# Side-chain swaps in a minibinder against endoribonuclease YbeY

The target is endoribonuclease YbeY from an unclassified Candidatus Peregrinibacteria organism: MLYFNFINETNRKVQKSNLMQLVDKTYVVMKSYVDKKLKGLDGQFDCIIVDDKTIHKINKEHRHKDKPTDVITFAYLEVTDWETVEEGLVVGDIFISIDTAERQAKEKGHSLKREIEILFVHGVLHALGFDHNNDEEEAEMEGWAKKILD

The starting minibinder has 92 residues: MSEEEMKEKAKEYLKKRVIEDLEKLPTELKPEDYEVFINIKIKKGRPKASVKFESKKPISKELKNKYIRAALKTLLLPDAREELEKLYKEAQ

Predicted complex (target, then binder):
């Protein structure tokens, strides 16, 4: 099973209900992959909505990039000591800048809600081990994202 | 130095670094209230570190996860990764 916590560190209203459904759908759509990746354990994600100032600080401190960005994922599976995990895994933390998401939603011609959903799904896939290292891996990740977001 | 000596130096460095970062959290646990274990494996010619956090006293699941996340996040820091790679290279 995949579980999700929602934390809004901004004064902006953001509804979490659709994000919860996307987590459930990720598990349904990717069950074989997730069960294998998590060795049958439950997985937990946190989604943290922040502003550009906050994500800029995170990006600088943890990525050495001195600029804001739309989403940062801390992917914990690679540094987890699997031999000692007794209960569910902390799979990842997903930080989304609402300021950048709003600008991107306007540029792409869809709602802020939809942009947050898109960024969140990509964050979940990153935390599960997908990356943009090559065209094949990116195409696979986008294929999963499309199914989950549909 | 030998691979075993590299692993022990890396464990010592990373454990100290994790504990330093855990001490920055609000004072909910003291260092004597928990243990941090570092494991080092060589995978595909690259050193990989993992961490385990254990509380010596009963704590809520929420507090435990807060400390686990902080410990995991420390191992994701670029300078922690760079030091592990440096120690590995010195053992080659």
């Amino acid at each position: 099973m995949l579980y999700f916590n929602f934390i809004n560190e901004t004064n902006r209203k953001v509804q979490k209900s659709n994000l919860m459904q996307l987590v459930d759908k990720t598990y349904v759509v990717m069950k074989s992959y997730v069960d294998k990746k998590l060795k049958g354990l439950d997985g937990q994600f946190d989604c943290i909505i922040v502003d550009d100032k906050t994500i800029h600080k995170i990006n600088k401190e943890h990525r050495h990039k001195d600029k804001p960005t739309d989403v940062i994922t801390f992917a914990y599976l690679e540094v987890t000591d699997w031999e000692t995990v007794e209960e569910g895994l902390v799979v990842g933390d997903i930080f989304i800048s609402i300021d950048t998401a709003e600008r991107q939603a306007k540029e792409k011609g869809h709602s802020l809600k939809r942009e947050i959903e898109i960024l969140f799904v990509h964050g979940v896939l990153h935390a599960l081990g997908f990356d943009h290292n090559n065209d094949e891996e990116e195409a696979e990740m986008e294929g999963w994202a499309k199914k989950i977001l549909d | 130095m030998s691979e075993e000596e590299m692993k022990e130096k890396a464990k010592e460095y990373l454990k100290k670094r994790v504990i330093e970062d855990l001490e920055k959290l609000p004072t909910e646990l003291k260092p004597e209230d928990y243990e941090v274990f570092i494991n080092i494996k060589i995978k595909k010619g690259r050193p990989k570190a993992s961490v385990k956090f254990e509380s010596k006293k009963p704590i809520s699941k929420e507090l435990k996860n807060k400390y686990i996340r902080a410990a995991l996040k420390t191992l994701l820091l670029p300078d922690a990764r760079e030091e592990l790679e440096k120690l590995y290279k010195e053992a080659q």

The site on YbeY combines a hydrophobic patch (Phe74, Tyr76 and Val79), an acidic pair on its strands (Asp46 and Asp93), and the histidines His62 and His64. The binder meets these mainly with its second helix and the residues just beyond it, while its second strand runs beside the target loop carrying Val79 and Asp81.

All structures and binding effects described here are computed estimates, untested by experiment. Each design is compared with the baseline, the best sequence up to that point.

## Design 1: N65Y and R81Y

When N65Y and R81Y are introduced, the predicted complex is weaker. In the binder's second helix, Asn65 only grazes target Gln44 and Val90, whereas Tyr65 rests against Val90. In the third helix, Tyr81 gives up the arginine's salt bridge to target Glu78 and finds no lasting partner.

The binder also shifts: its Lys41 pairs with target Asp81 and Glu83, while its Ser50 and Val51 lose their hold on the target loop. Neither swap can be blamed alone, and both are dropped.

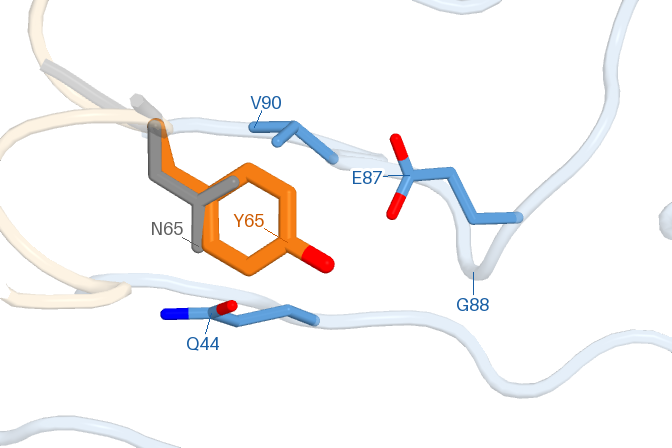
N65Y beside target Gln44, Glu87, Gly88 and Val90, with the old side chain in gray, the new one in orange and target residues in blue. The close-ups each come from a single predicted structure, whose polar contacts are dashed; a bond that most other predictions lack is treated as absent in the text.

## Design 2: N39Y and R69F

For N39Y with R69F, predicted binding is far lower. Asn39, on the binder's first strand, only brushes target Asp81, but Arg69, on the second helix, forms salt bridges with target Asp46 and Asp93 and leans on Val90. The variant cannot be placed reliably on YbeY. Losing the positive charge is a plausible cause, although Tyr39 may contribute. Neither swap is kept.

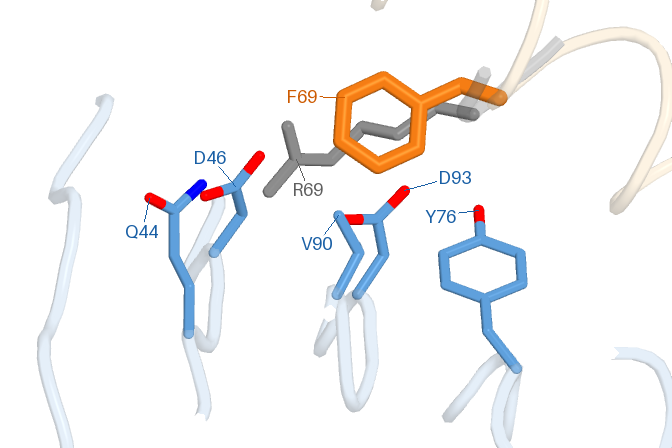
R69F with target Gln44, Asp46, Tyr76, Val90 and Asp93.

## Design 3: N65T and L75E

Against the baseline, the variant with N65T and L75E loses heavily on predicted affinity. Binder Asn65 is peripheral, while Leu75, further along the same helix, lies against target Val79. A carboxylate would be a poor partner for that nonpolar side chain, but with paired swaps and no dependable model of the complex, this remains an inference. The starting sequence stays the baseline.

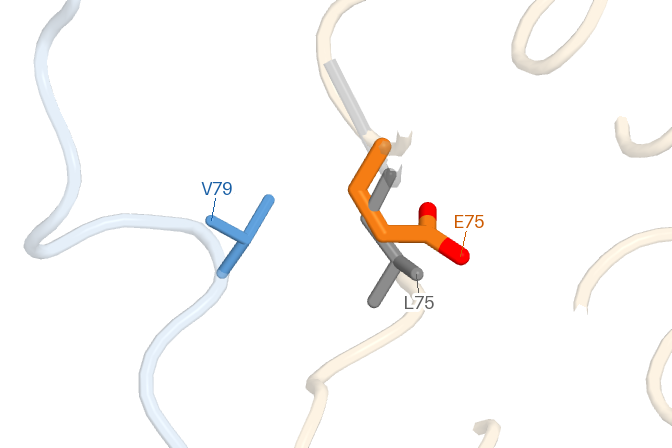
L75E next to target Val79.

## Design 4: S50T and K73R

With S50T and K73R in place, the modeled complex is tighter. On the binder's second strand, Thr50 keeps the serine's contacts with target Val79 and Asp81 and adds Thr80. On the second helix, Lys73 touches target His62 and Phe74, whereas Arg73 lies against Phe74, Tyr76 and Phe95, hydrogen-bonds to Tyr76 and forms a salt bridge with Asp93.

Arginine's flat, charged guanidinium group seems well suited to a surface that mixes aromatic rings with an acid, although the swaps are not tested separately here. Binder Leu76 loses contact with target Glu78. Both swaps enter the baseline.

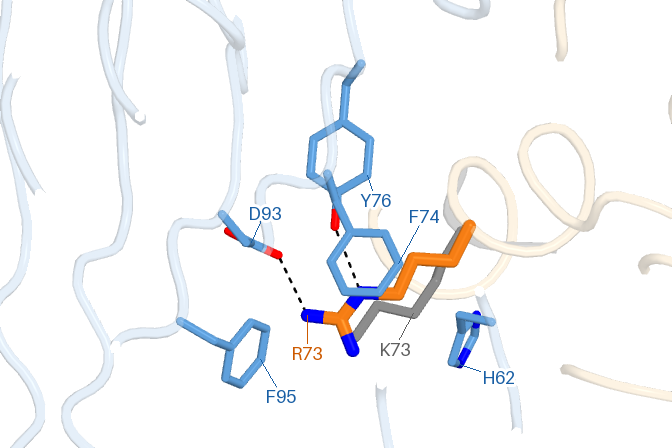
K73R among target His62, Phe74, Tyr76, Asp93 and Phe95.

## Design 5: R69M and R73K

For R69M with R73K, expected binding falls sharply. Methionine cannot reproduce the salt bridges from binder Arg69 to target Asp46 and Asp93, and lysine at 73 makes no bridge to Asp93 in the starting design. Together the swaps may leave the acidic pair without a partner, though the variant's placement is too uncertain to show this. Both arginines stay.

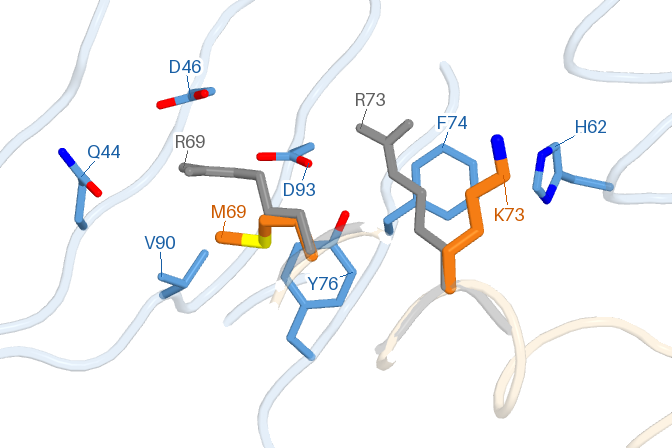
R69M and R73K, overlaid on the baseline pose, with target Gln44, Asp46, His62, Phe74, Tyr76, Val90 and Asp93.

## Design 6: T50N

Against the baseline, T50N loses on computed affinity. Either side chain touches target Val79, Thr80 and Asp81, so the contacts do not explain the difference. Threonine generally favors strands more than asparagine does, which may help this part of the binder hold its shape. Thr50 is retained.

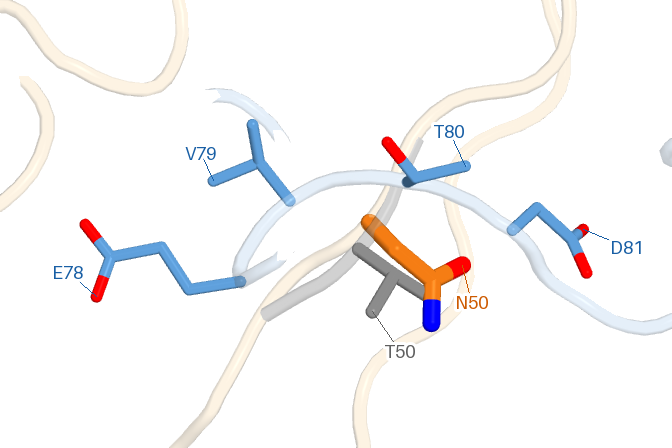
T50N alongside target Glu78, Val79, Thr80 and Asp81.

## Design 7: L72F and L76F

When L72F and L76F are introduced, the predicted complex is much weaker. Both leucines project from the binder's second helix onto the hydrophobic patch. Phe72 keeps target Tyr76 and Val79 but loses Thr80. Phe76 keeps target Phe74, Tyr76 and Val79 and adds Glu78, while binder Pro78 gains target Glu61.

These modest changes hardly account for so large a loss. One or both rigid rings may fit the patch poorly, and the leucines remain.

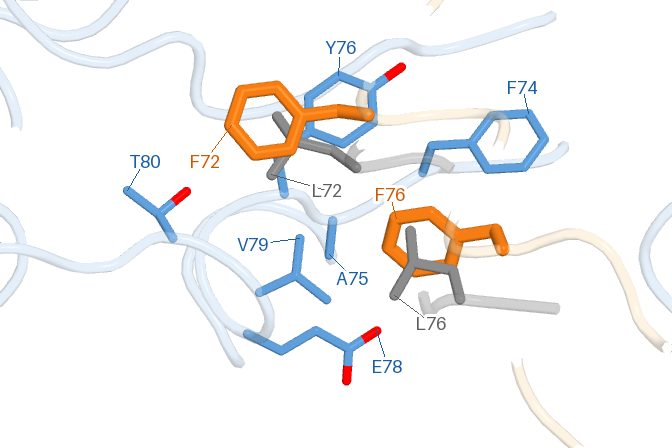
L72F and L76F with target Phe74, Ala75, Tyr76, Glu78, Val79 and Thr80.

## Design 8: R69Y

For R69Y, computed binding is far lower. No trustworthy bound arrangement emerges, but this single swap ties the loss to binder position 69. Tyrosine offers bulk and a hydroxyl group, yet it lacks the positive charge that target Asp46 and Asp93 appear to need. The baseline keeps Arg69.

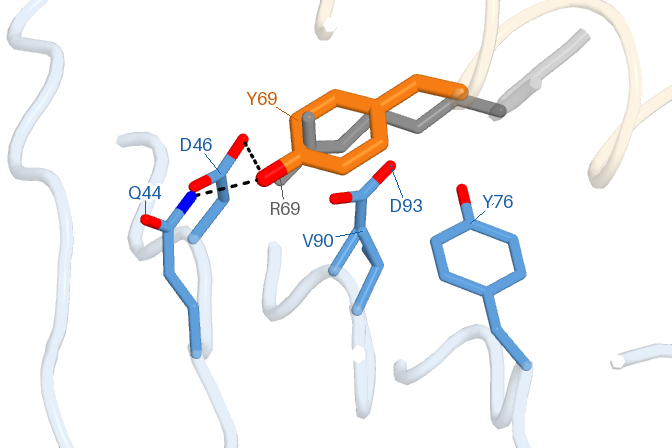
R69Y with target Gln44, Asp46, Tyr76, Val90 and Asp93.

## Design 9: L76W

Compared with the baseline, the L76W variant loses on predicted affinity. Binder Leu76 spans target Phe74, Tyr76 and Val79. Tryptophan keeps Phe74 and reaches Ala75, hydrogen-bonding to its backbone, but leaves Tyr76 and Val79. Nearby, binder Leu72 gains target Val90, and binder Arg73 loses target Phe95. The new hydrogen bond apparently does not repay the lost hydrophobic packing, and Leu76 stays.

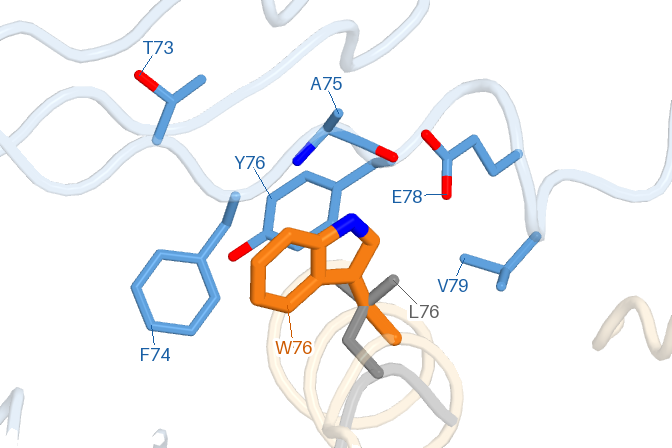
L76W among target Thr73, Phe74, Ala75, Tyr76, Glu78 and Val79.

## Design 10: R69N

Once R69N is introduced, the modeled complex is much weaker. The arginine's salt bridges disappear, and asparagine makes only glancing contact with target Asp46, Tyr76, Val90 and Asp93. Binder Lys52 also parts from target Asp81. Polarity alone seems insufficient when the side chain is short and neutral. The swap is discarded.

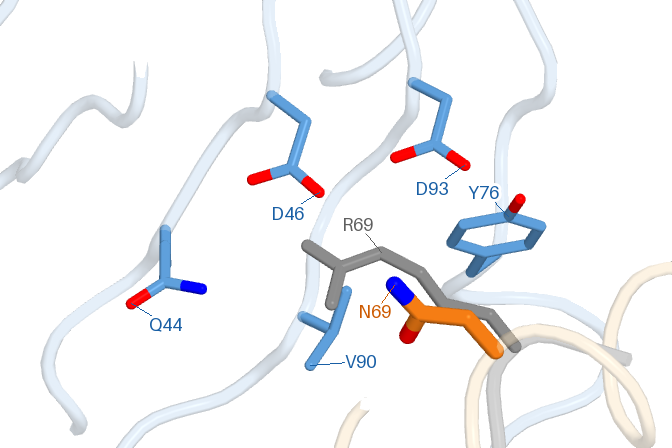
R69N near target Gln44, Asp46, Tyr76, Val90 and Asp93.

## Design 11: V51I

For V51I, predicted binding is lower. In the current baseline, Val51 on the binder's second strand makes backbone hydrogen bonds to the backbone of target Val79 and Asp81. Isoleucine preserves them, leaving the loss unexplained by contacts. Its extra carbon might disturb the binder's own packing. Val51 is retained.

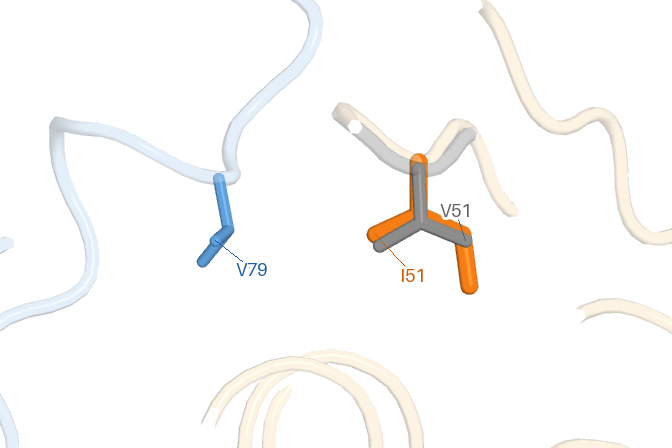
V51I beside target Val79.

## Design 12: L77H

Against the baseline, the L77H variant wins on predicted affinity. Leu77, in the loop after the binder's second helix, simply rests on target His62. Histidine keeps that contact, adds His64 and hydrogen-bonds to the backbone of Glu61. Binder Asp79 now touches and hydrogen-bonds to target His64, and binder Arg69 gains target Tyr76.

A ring that can both pack and hydrogen-bond plausibly suits this polar part of the site. His77 joins the baseline.

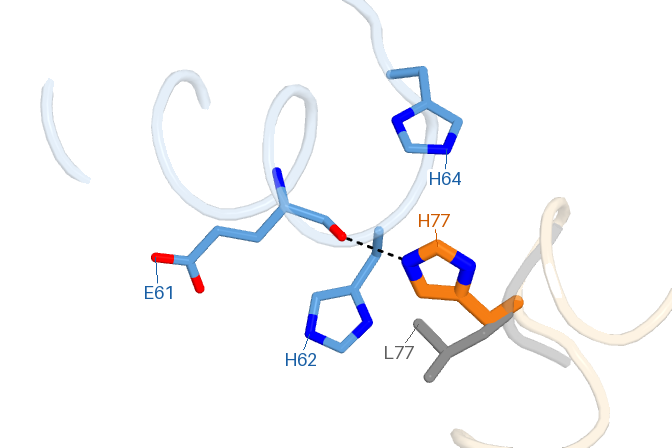
L77H with target Glu61, His62 and His64.

## Design 13: R69M

When R69M is introduced alone, the computed complex is much weaker. Methionine still reaches target Val90, but the salt bridges to Asp46 and Asp93 and the contact with Tyr76 are gone. So is a salt bridge from binder Lys61 to target Glu87. A long, flexible side chain appears to be no substitute for charge, even with binder Arg73 present. Arg69 stays.

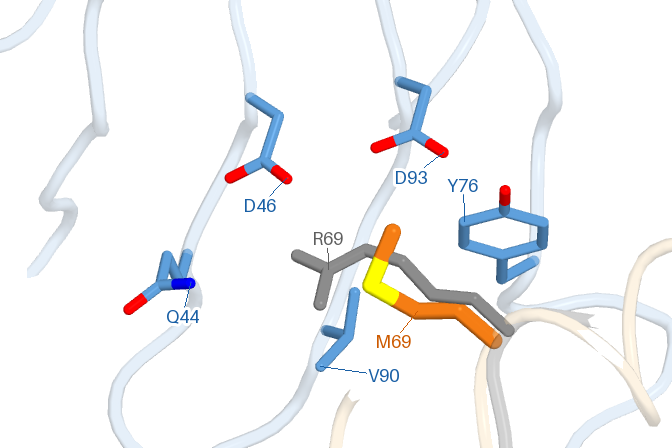
R69M beside target Gln44, Asp46, Tyr76, Val90 and Asp93.

## Design 14: L72Y

For L72Y, modeled binding is higher. In this baseline, binder Leu72 touches target Tyr76 and Val79. Tyrosine keeps both and extends to Thr80, although binder Asp79 loses its packing against target His64.

The ring may cover the hydrophobic patch while the hydroxyl suits its polar border. Phe72 in design 7 lacks both the hydroxyl and the Thr80 contact, but it comes with L76F, so the comparison is imperfect. Tyr72 is carried forward.

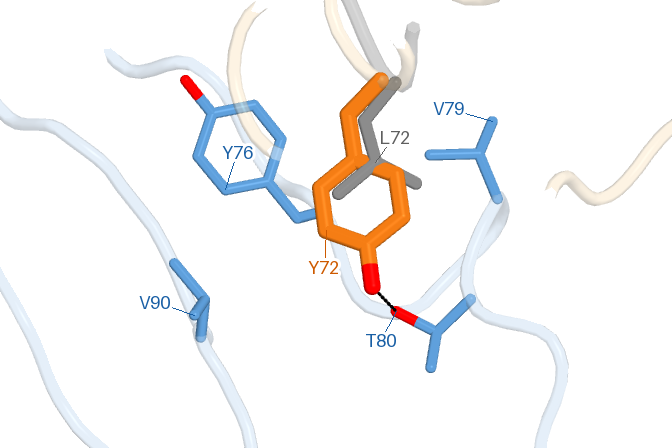
L72Y with target Tyr76, Val79, Thr80 and Val90.

## Design 15: R69K and H77S

Against the baseline, the variant with R69K and H77S roughly ties on predicted affinity. Binder Lys69 preserves the salt bridges to target Asp46 and Asp93 and the packing against Tyr76 and Val90, which supports charge as the main requirement here.

Binder Ser77 loses the histidine's hydrogen bond to target Glu61 and only skims His62, while binder Asp79 trades its hydrogen bond to target His64 for packing. The swaps could each be neutral or could offset one another. The baseline is unchanged.

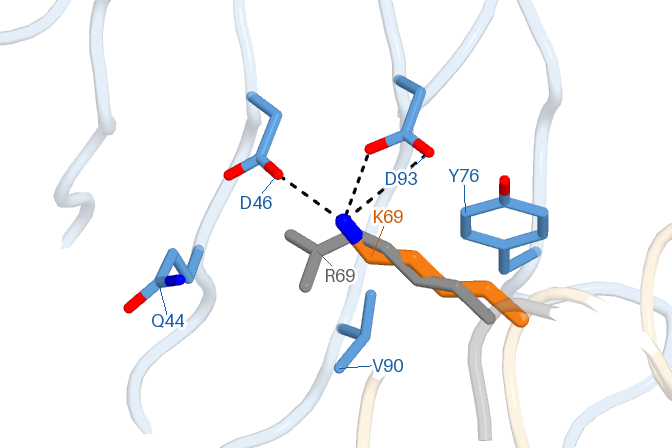
R69K with target Gln44, Asp46, Tyr76, Val90 and Asp93.

## Design 16: K52R

With K52R introduced, the predicted complex is about as tight as before. On the binder's second strand, arginine keeps the lysine's contacts with target Asp81 and Thr84 and adds a salt bridge to Asp81. That bridge may gain little more than it costs in hydration and side-chain freedom. Lys52 remains.

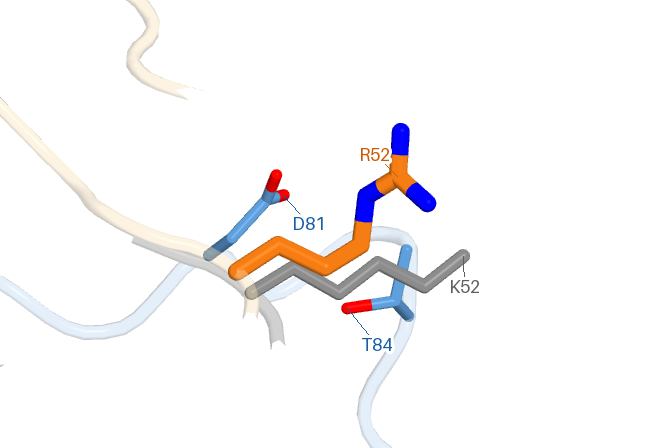
K52R next to target Asp81 and Thr84.

## Design 17: Y72T

For Y72T, expected binding is far lower. Threonine still touches target Tyr76 and Val79 but no longer reaches Thr80, and a backbone hydrogen bond gained between binder Val51 and target Asp81 does not compensate. The small, β-branched side chain probably covers less of the patch and is less suited to a helix. Tyr72 is kept.

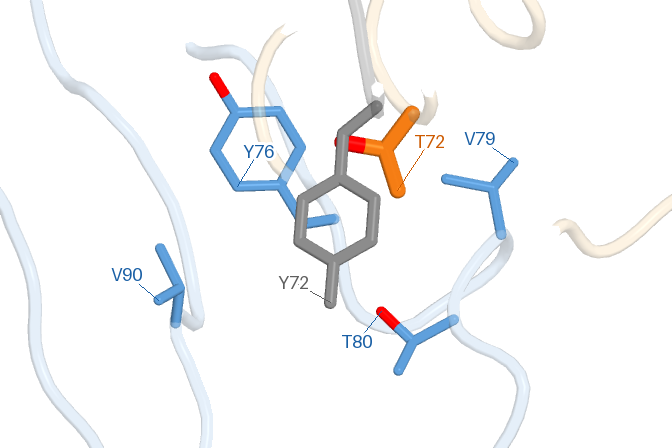
Y72T among target Tyr76, Val79, Thr80 and Val90.

## The final design: S50T, L72Y, K73R and L77H

The best sequence overall is that of design 14: MSEEEMKEKAKEYLKKRVIEDLEKLPTELKPEDYEVFINIKIKKGRPKATVKFESKKPISKELKNKYIRAAYRTLLHPDAREELEKLYKEAQ

Its predicted binding is far better than that of the starting minibinder, and its interface is modeled with confidence.

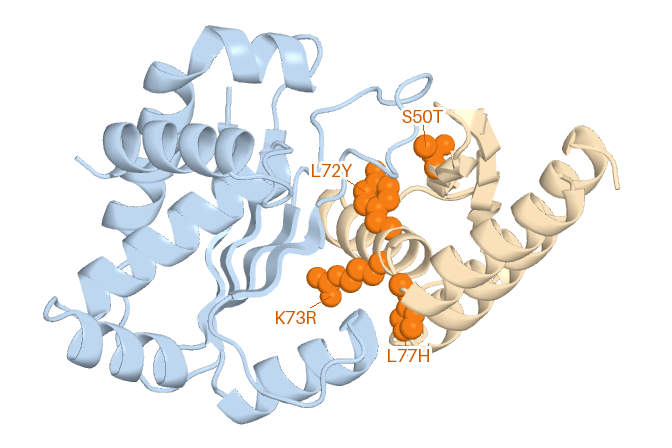
The final complex, with YbeY in pale blue, the binder in pale orange and the side chains changed by S50T, L72Y, K73R and L77H as orange spheres.

## What YbeY asks of a binder

The predictions most clearly favor a long, positively charged side chain at binder position 69, facing target Asp46 and Asp93. Arginine serves, and lysine appears tolerable, whereas every design with a neutral residue there fares far worse. Arginine is also favored at 73, where it reaches both Asp93 and the target's aromatic rings.

Over the hydrophobic patch, the models prefer tyrosine at binder position 72 and leucines at 75 and 76. They disfavor threonine at 72, tryptophan at 76 and phenylalanines at both together. An acid at 75 is also suspect, although it is tested only in a pair.

Along the target loop, the favored binder strand carries Thr50, Val51 and either lysine or arginine at 52. Near the target histidines, the predictions prefer histidine to leucine at binder position 77, with Pro78 and Asp79 making neighboring contacts. Binder Arg81 is probably worth keeping for its salt bridge to target Glu78. Throughout, the predictions favor preserving the charge pairing and hydrophobic fit, since an added hydrogen bond or salt bridge does not by itself ensure a gain.